Student: The target is the sulfur carrier protein ThiS from Bacillota.

Target sequence: MIVNGKEKKQETPISLTEFLTREGYDGQRVAVEKNGEIIPRAKHPDIQLSDIDTLEIVHFVGGG

Starting antibody Fv: VH: QITLKESGPTLVKPTQTLTLTCTFSGFSFNSPLLQMSWIRQPPGKALEWLASISSSDSKLNNPSLKSRLTVTKDTSKNQVVLTMTNMDPVDTATYYCARDVLNLKRRERDDIWGQGTLVTVSS VL: DIQMTQSPSSLSTSVGDRVTITCRASQDVFGLVAWYQQKPGKAPKLLIYAADKLASGVASRFSGSGSGTDFTFTISSLQPEDVATYFCQQDLGEPETFGQGTKLEIK

Predicted starting complex, target first:
């Protein structure tokens, strides 16, 4: 699996929500693009990730 | 042919609990990235999303209403059910159920709404 | 909540005219904007999703564009059957939220 241009092995399927939590992202403050598609936050729990996926994860820049 | 039909009471008194049922046909509620939502529209006002439930049983409620809302599904009956407690005249609206399916491979979104049911909250 | 501010609130124009409706999001929605058509007494119908993608079975005179916070919906040549209320929606965040609508009429 490629995450922000870096290889990360994912040996077993994981939901996008679980992946974000495990990697220390705040799911309420990121936008995720999977394989070229921006994923609505409501769909995160139902998105399954595998080792062939490419993710781009963008943090929202908030004041303070 | 995919169909969605909302059913339930059309008149509710203040403080009562509203239960609405969306009965669907023409698809199985086990498709990937399938989500059923409840949305309401007060007369002459904007649409407001209430709650959603996915094929994997993920549930989401509008934070401003979440203590009042329960969404469940019964796949054996092809139904999604919304329960909303403590109804008030400001909750008078047309209530819609909607189905959306996101297809990531085809980069497509498929979206179908029921015809809606008007619920009036009045003494 | 992400607010969607739509303008104009109403528009009256002639058959064959180009119609433009705008939506501004209170924050970046990363292109997750849809446009709906709603005729009186009917359910909303999806026209555009992901800012610029035409929904299946929708006439090509409808289009969308925009990025960041600013989004535009266009009818290239208004037809009589296009009389309706149009509204935008973002589905990046929870809750998903809708613009207040634009009522479109023919002179």
């Amino acid at each position: 699996m490629i995450v922000n241009g870096k290889e990360k092995k994912q040996e077993t399927p994981i939901s996008l929500t679980e992946f974000l939590t495990r990697e220390g992202y705040d799911g309420q403050r990121v936008a995720v693009e999977k394989n070229g598609e921006i994923i609505p936050r409501a769909k995160h729990p139902d998105i399954q990730l595998s080792d062939i996926d490419t993710l781009e994860i963008v943090h929202f820049v908030g004041g303070g | 042919q995919i169909t969605l039909k909302e059913s339930g009471p059309t008149l509710v008194k203040p403080t009562q609990t509203l239960t609405l049922t969306c009965t669907f046909s023409g698809f199985s509620f086990n498709s990937p990235l399938l989500q059923m939502s409840w949305i309401r529209q007060p007369p002459g006002k904007a649409l407001e999303w209430l709650a959603s439930i996915s094929s994997s049983d993920s549930k989401l409620n509008n934070p401003s209403l979440k203590s009042r809302l329960t969404v469940t599904k019964d796949t054996s009956k092809n139904q999604v059910v919304l329960t909303m407690t403590n109804m008030d005249p400001v909750d008078t609206a047309t209530y819609y159920c909607a189905r959306d399916v996101l297809n990531l491979k085809r980069r497509e979104r498929d979206d179908i709404w029921g015809q809606g049911t008007l619920v009036t909250v009045s003494s | 909540d992400i607010q969607m501010t739509q303008s104009p609130s109403s528009l009256s124009t002639s058959v064959g005219d180009r119609v433009t409706i705008t939506c501004r999001a209170s924050q970046d929605v990363f292109g997750l904007v849809a446009w709906y058509q709603q005729k009186p007494g009917k359910a909303p119908k999806l026209l555009i999703y992901a800012a610029d993608k035409l929904a299946s079975g929708v006439a090509s005179r409808f289009s969308g564009s925009g990025s960041g916070t600013d989004f535009t919906f266009t009818i290239s040549s208004l037809q009589p059957e296009d009389v309706a209320t149009y509204f935008c929606q973002q589905d990046l965040g929870e809750p998903e939220t809708f613009g207040q609508g634009t009522k479109l009429e023919i002179k």

Tutor: Every structure and binding outcome here comes from computation, not experiment.

Student: With each chain numbered sequentially, the first step is S to F at position 56 of VH. What happens?

Tutor: This CDR-H2 serine hydrogen-bonds to target D46. The change is predicted to impair binding, and the variant has no reliable pose. Phenylalanine probably suits the site poorly because it puts a bulky ring, with no hydroxyl, beside a carboxylate.

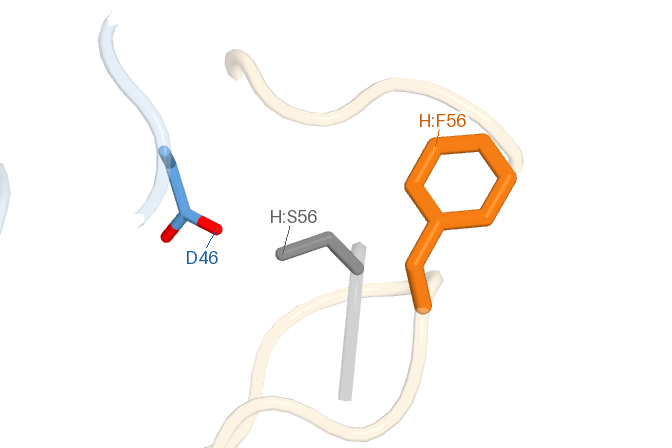
S to F at VH position 56 beside target D46, with the old side chain gray, the new one orange and the target blue. The close-ups each come from a single predicted structure, whose polar contacts are dashed; the text counts only contacts that most of the models share.

Student: What about F to Q at position 30 of VL?

Tutor: That CDR-L1 ring rests against target A31, I38, V58 and F60. Predicted affinity is lower. The complex is too uncertain to show new contacts, but a polar amide is likely a poor substitute for a broad ring on this hydrophobic patch.

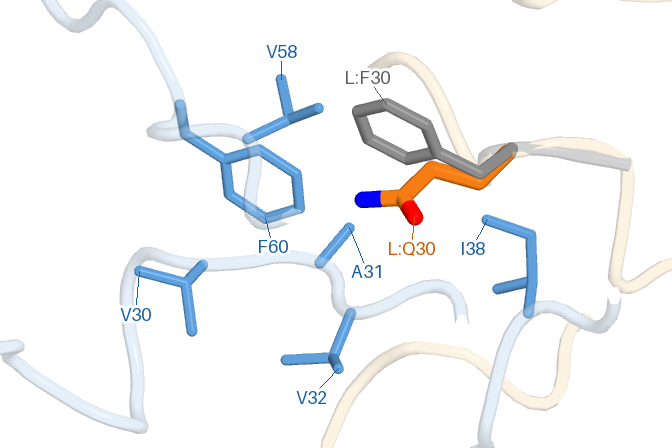
F to Q at VL position 30, with target residues including A31, I38, V58 and F60.

Student: And G to Q at position 93 of VL?

Tutor: The glycine, in CDR-L3, only grazes target R41. Glutamine is computed to be unfavorable, so the starting design remains our reference. With no dependable pose, I can only suggest that a long, polar side chain fits badly here.

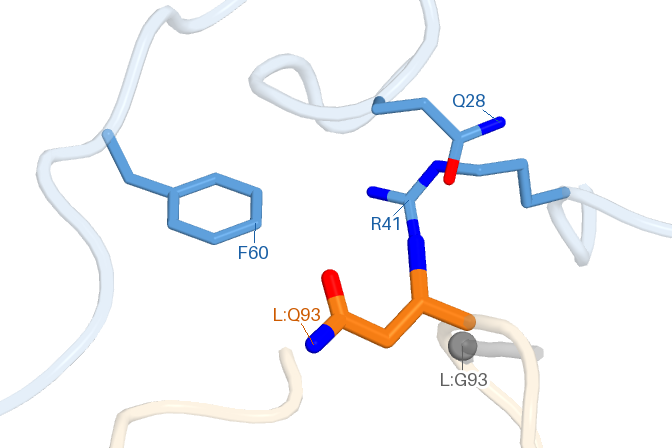
G to Q at VL position 93, with target Q28, R41 and F60.

Student: How does G to V at position 93 of VL compare?

Tutor: Replacing the same glycine, with its faint contact to target R41, gives a predicted gain, and this variant becomes the reference. Valine packs against target R41 and F60. Next door, VL E94 gains a backbone hydrogen bond and a salt bridge to R41, while VH S58 loses its hydrogen bond to target D46. A compact, branched hydrophobic group may fill the space and steady the loop in a way glutamine cannot.

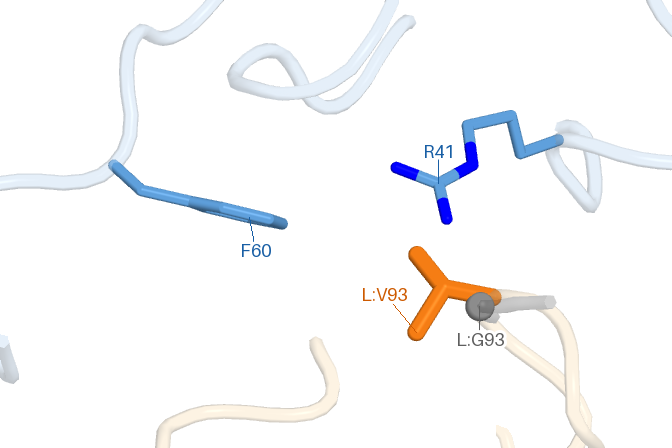
G to V at VL position 93, with target R41 and F60.

Student: The next step pairs two VL changes, G to N at position 31 and K to R at position 53. What do they do?

Tutor: G31 in CDR-L1 has no consistent target contact, and K53 in CDR-L2 forms a salt bridge with target E37. Predicted affinity is much higher, and both changes enter the reference. VL N31 brushes target I38, and VL R53 keeps the bridge. Meanwhile VL F30 loses target V58, and VL E94 loses both links to target R41.

Arginine may meet the carboxylate with better geometry, and asparagine may restrain its loop. Still, the contacts do not explain so large an effect, and neither change can be credited alone.

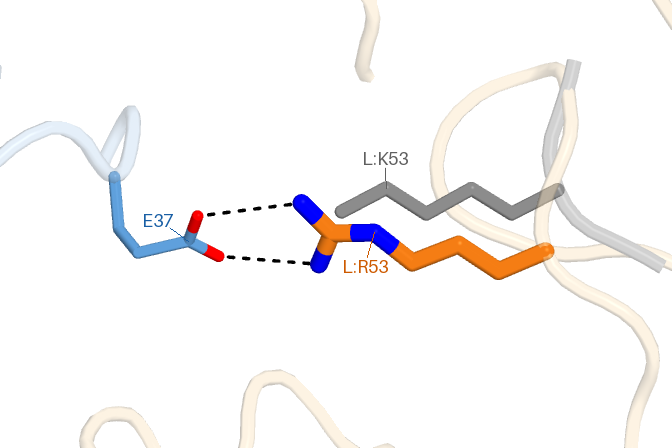
K to R at VL position 53, with target E37.

Student: What follows from Q to D at position 35 of VH?

Tutor: This CDR-H1 glutamine hydrogen-bonds to target K43. Predicted affinity is about the same, so the reference keeps glutamine. Aspartate packs against K43 and forms a salt bridge with it, but also sits near target D46. Repulsion between the two acids may cancel the new attraction.

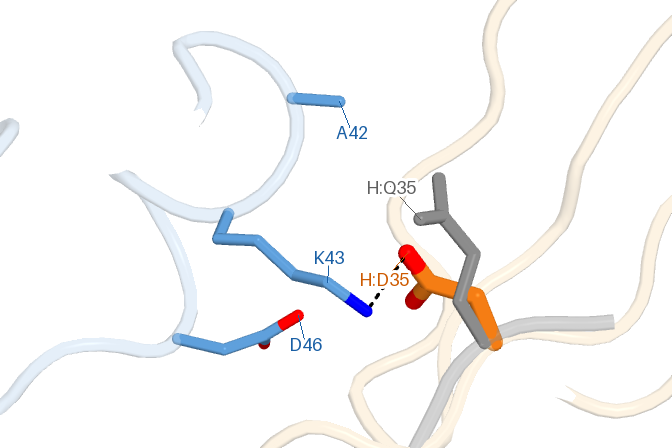
Q to D at VH position 35, with target A42, K43 and D46.

Student: Suppose Q to V at position 35 of VH comes together with L to Y at position 92 of VL?

Tutor: The glutamine has that bond to target K43. VL L92, in CDR-L3, lies against target F60 and shares a backbone-to-backbone hydrogen bond with target R41. The pair is computed to be strongly unfavorable, and no trustworthy pose emerges. Valine's side chain cannot hydrogen-bond, and tyrosine may crowd the leucine's site, but either or both could be responsible.

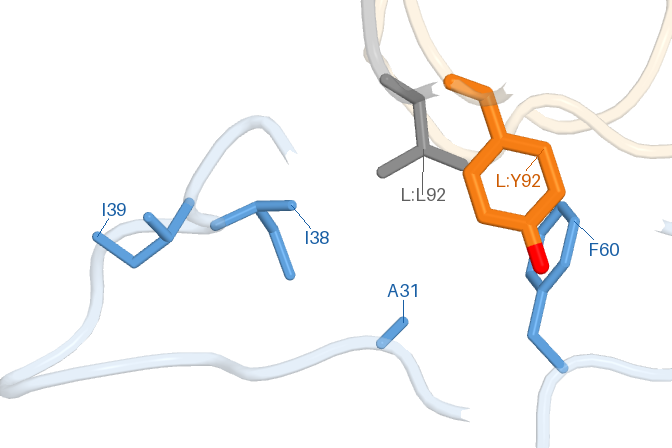
L to Y at VL position 92, with target A31, I38, I39 and F60.

Student: What about Q to I at position 27 of VL?

Tutor: In the reference, this CDR-L1 glutamine contacts target F60 and G62 and hydrogen-bonds to the backbone of G63. The change is computed to be roughly neutral and is not kept. Isoleucine retains the packing without the hydrogen bond. VL F30 trades target F60 for V58, and VL E94 regains its links to target R41. These shifts may balance, or the lost bond may matter little.

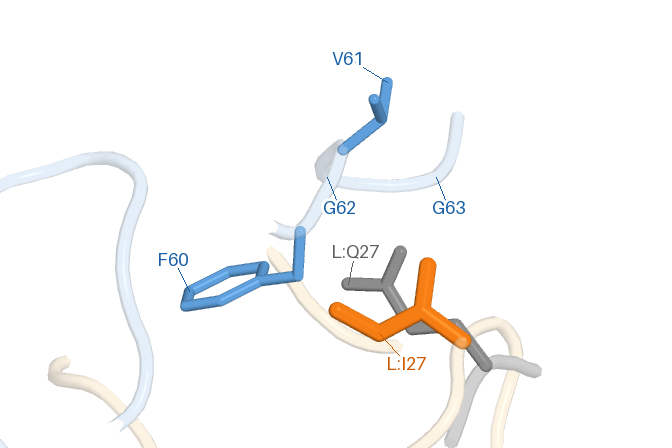
Q to I at VL position 27, with target F60, V61, G62 and G63.

Student: And L to I at position 60 of VH?

Tutor: The leucine, in CDR-H2, sits against target A42. Predicted binding hardly moves, and the reference stands. Isoleucine covers the same alanine, while VL V93 picks up a contact with target G62. Either isomer seems adequate for such a small nonpolar contact.

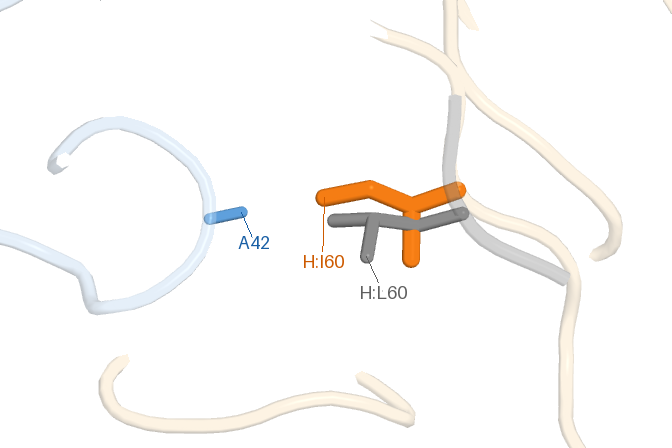
L to I at VH position 60, with target A42.

Student: How does Q to E at position 35 of VH fare?

Tutor: Again the glutamine's partner is target K43. The result is a large predicted loss, with no credible pose to inspect. Charge alone cannot explain it, since aspartate is tolerated. Perhaps the longer glutamate puts its charge somewhere more buried, or closer to other acids.

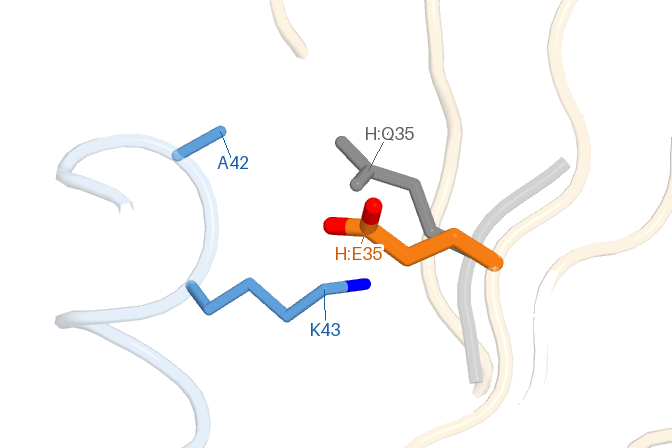
Q to E at VH position 35, with target A42 and K43.

Student: What does S to P at position 54 of VH do?

Tutor: This is another CDR-H2 serine that hydrogen-bonds to target D46. Proline is predicted to impair binding severely, leaving the binder's placement uncertain. Its ring restricts the backbone and removes an amide hydrogen, so it may distort the loop facing D46.

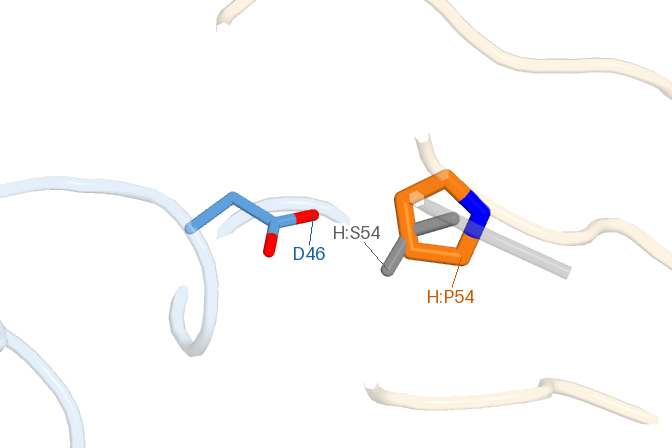
S to P at VH position 54, with target D46.

Student: And F to V at position 30 of VL?

Tutor: In the current reference, the ring covers target A31, I38 and F60. Predicted affinity is far lower with valine, which reaches only I38. Taken with the glutamine variant, this suggests that the patch needs a side chain that is both hydrophobic and large.

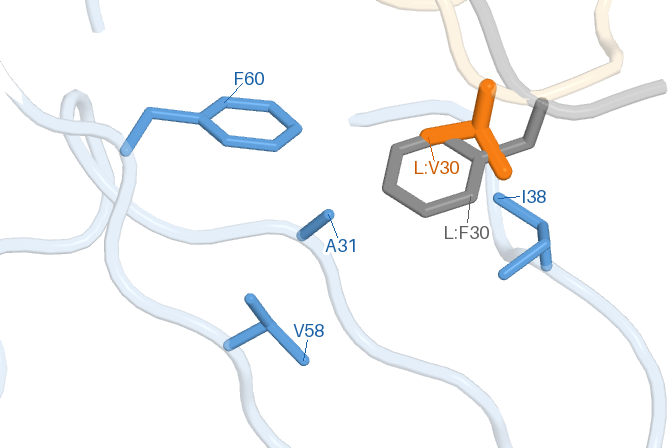
F to V at VL position 30, with target A31, I38, V58 and F60.

Student: What about S to G at position 54 of VH?

Tutor: This removes the hydroxyl that bonds to target D46. Predicted affinity is essentially unchanged, and serine stays in the reference. Glycine makes only marginal contact with D46, so that bond appears dispensable. Proline's penalty therefore more likely comes from its shape and backbone constraints.

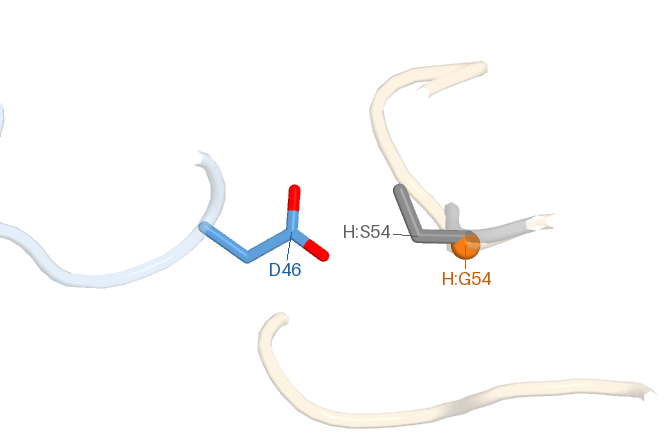
S to G at VH position 54, with target D46.

Student: What happens with D to Y at position 91 of VL?

Tutor: The CDR-L3 aspartate scarcely reaches target P40 in the reference. Tyrosine is predicted to improve binding and is carried forward. It packs against P40, and VH L33 gains a backbone hydrogen bond to target K43. Aromatic rings often sit well against proline, so tyrosine plausibly suits this nonpolar surface better than a carboxylate does.

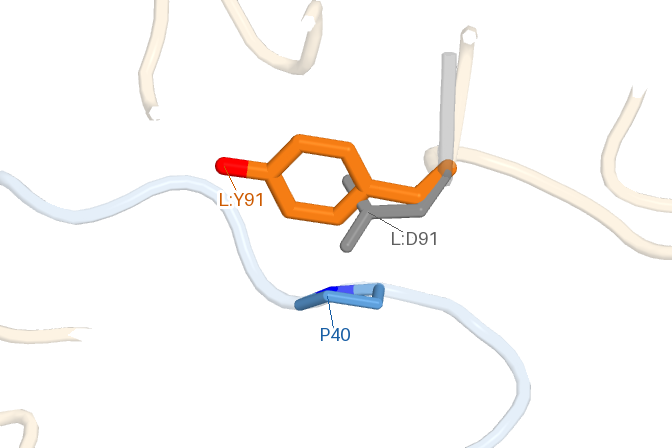
D to Y at VL position 91, with target P40.

Student: And E to D at position 94 of VL?

Tutor: In the new reference, this CDR-L3 glutamate again has its backbone hydrogen bond and salt bridge to target R41. There is no clear predicted gain or loss, so glutamate remains. Aspartate makes both interactions too, perhaps because the flexible arginine accommodates either length.

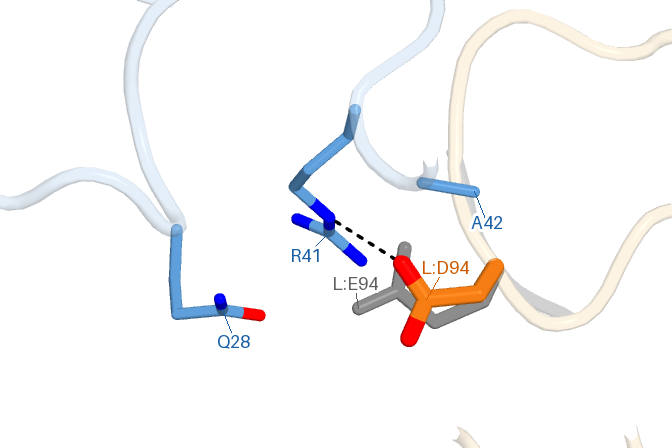
E to D at VL position 94, with target Q28, R41 and A42.

Student: Which design ranks highest overall?

Tutor: It is the one with four VL changes: G to N at position 31, K to R at position 53, D to Y at position 91 and G to V at position 93. Its predicted affinity is much higher than the starting design's, and its interface is modelled with confidence.

Final design: VH: QITLKESGPTLVKPTQTLTLTCTFSGFSFNSPLLQMSWIRQPPGKALEWLASISSSDSKLNNPSLKSRLTVTKDTSKNQVVLTMTNMDPVDTATYYCARDVLNLKRRERDDIWGQGTLVTVSS VL: DIQMTQSPSSLSTSVGDRVTITCRASQDVFNLVAWYQQKPGKAPKLLIYAADRLASGVASRFSGSGSGTDFTFTISSLQPEDVATYFCQQYLVEPETFGQGTKLEIK

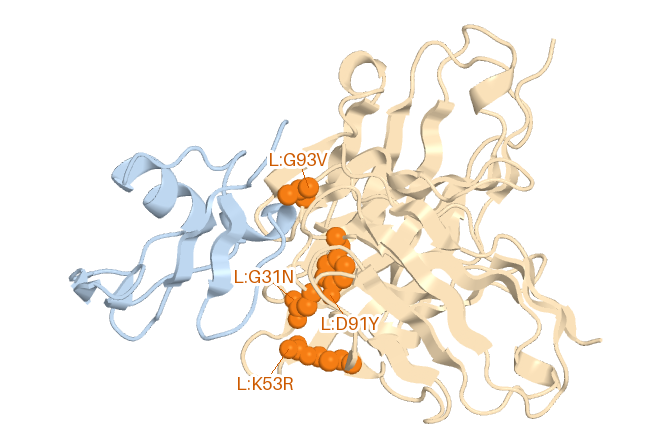
The whole final complex, with the target pale blue, the binder pale orange and the side chains that differ from the start as orange spheres.

Student: So what does this target want from a binder?

Tutor: The predictions favor hydrophobic coverage from VL: a large ring at position 30 over target A31 and I38, tyrosine at 91 on P40, and compact valine at 93 against R41 and F60. VL leucines 32 and 92 add packing in the final model, as do VH leucines 33, 60, 102 and 104.

They also favor partners for the target's charges. Target E37 pairs with VH R107 and VL R53, whose predicted benefit is seen only together with VL N31. Target K43 pairs with VH D100, and target R41 takes either acid at VL 94. Target D46 faces small residues, serine at VH 56 and serine or glycine at VH 54.

The predictions argue against a smaller or polar residue at VL 30, glutamine at VL 93, a bulky ring at VH 56, proline at VH 54, glutamate at VH 35, and valine at VH 35 combined with tyrosine at VL 92.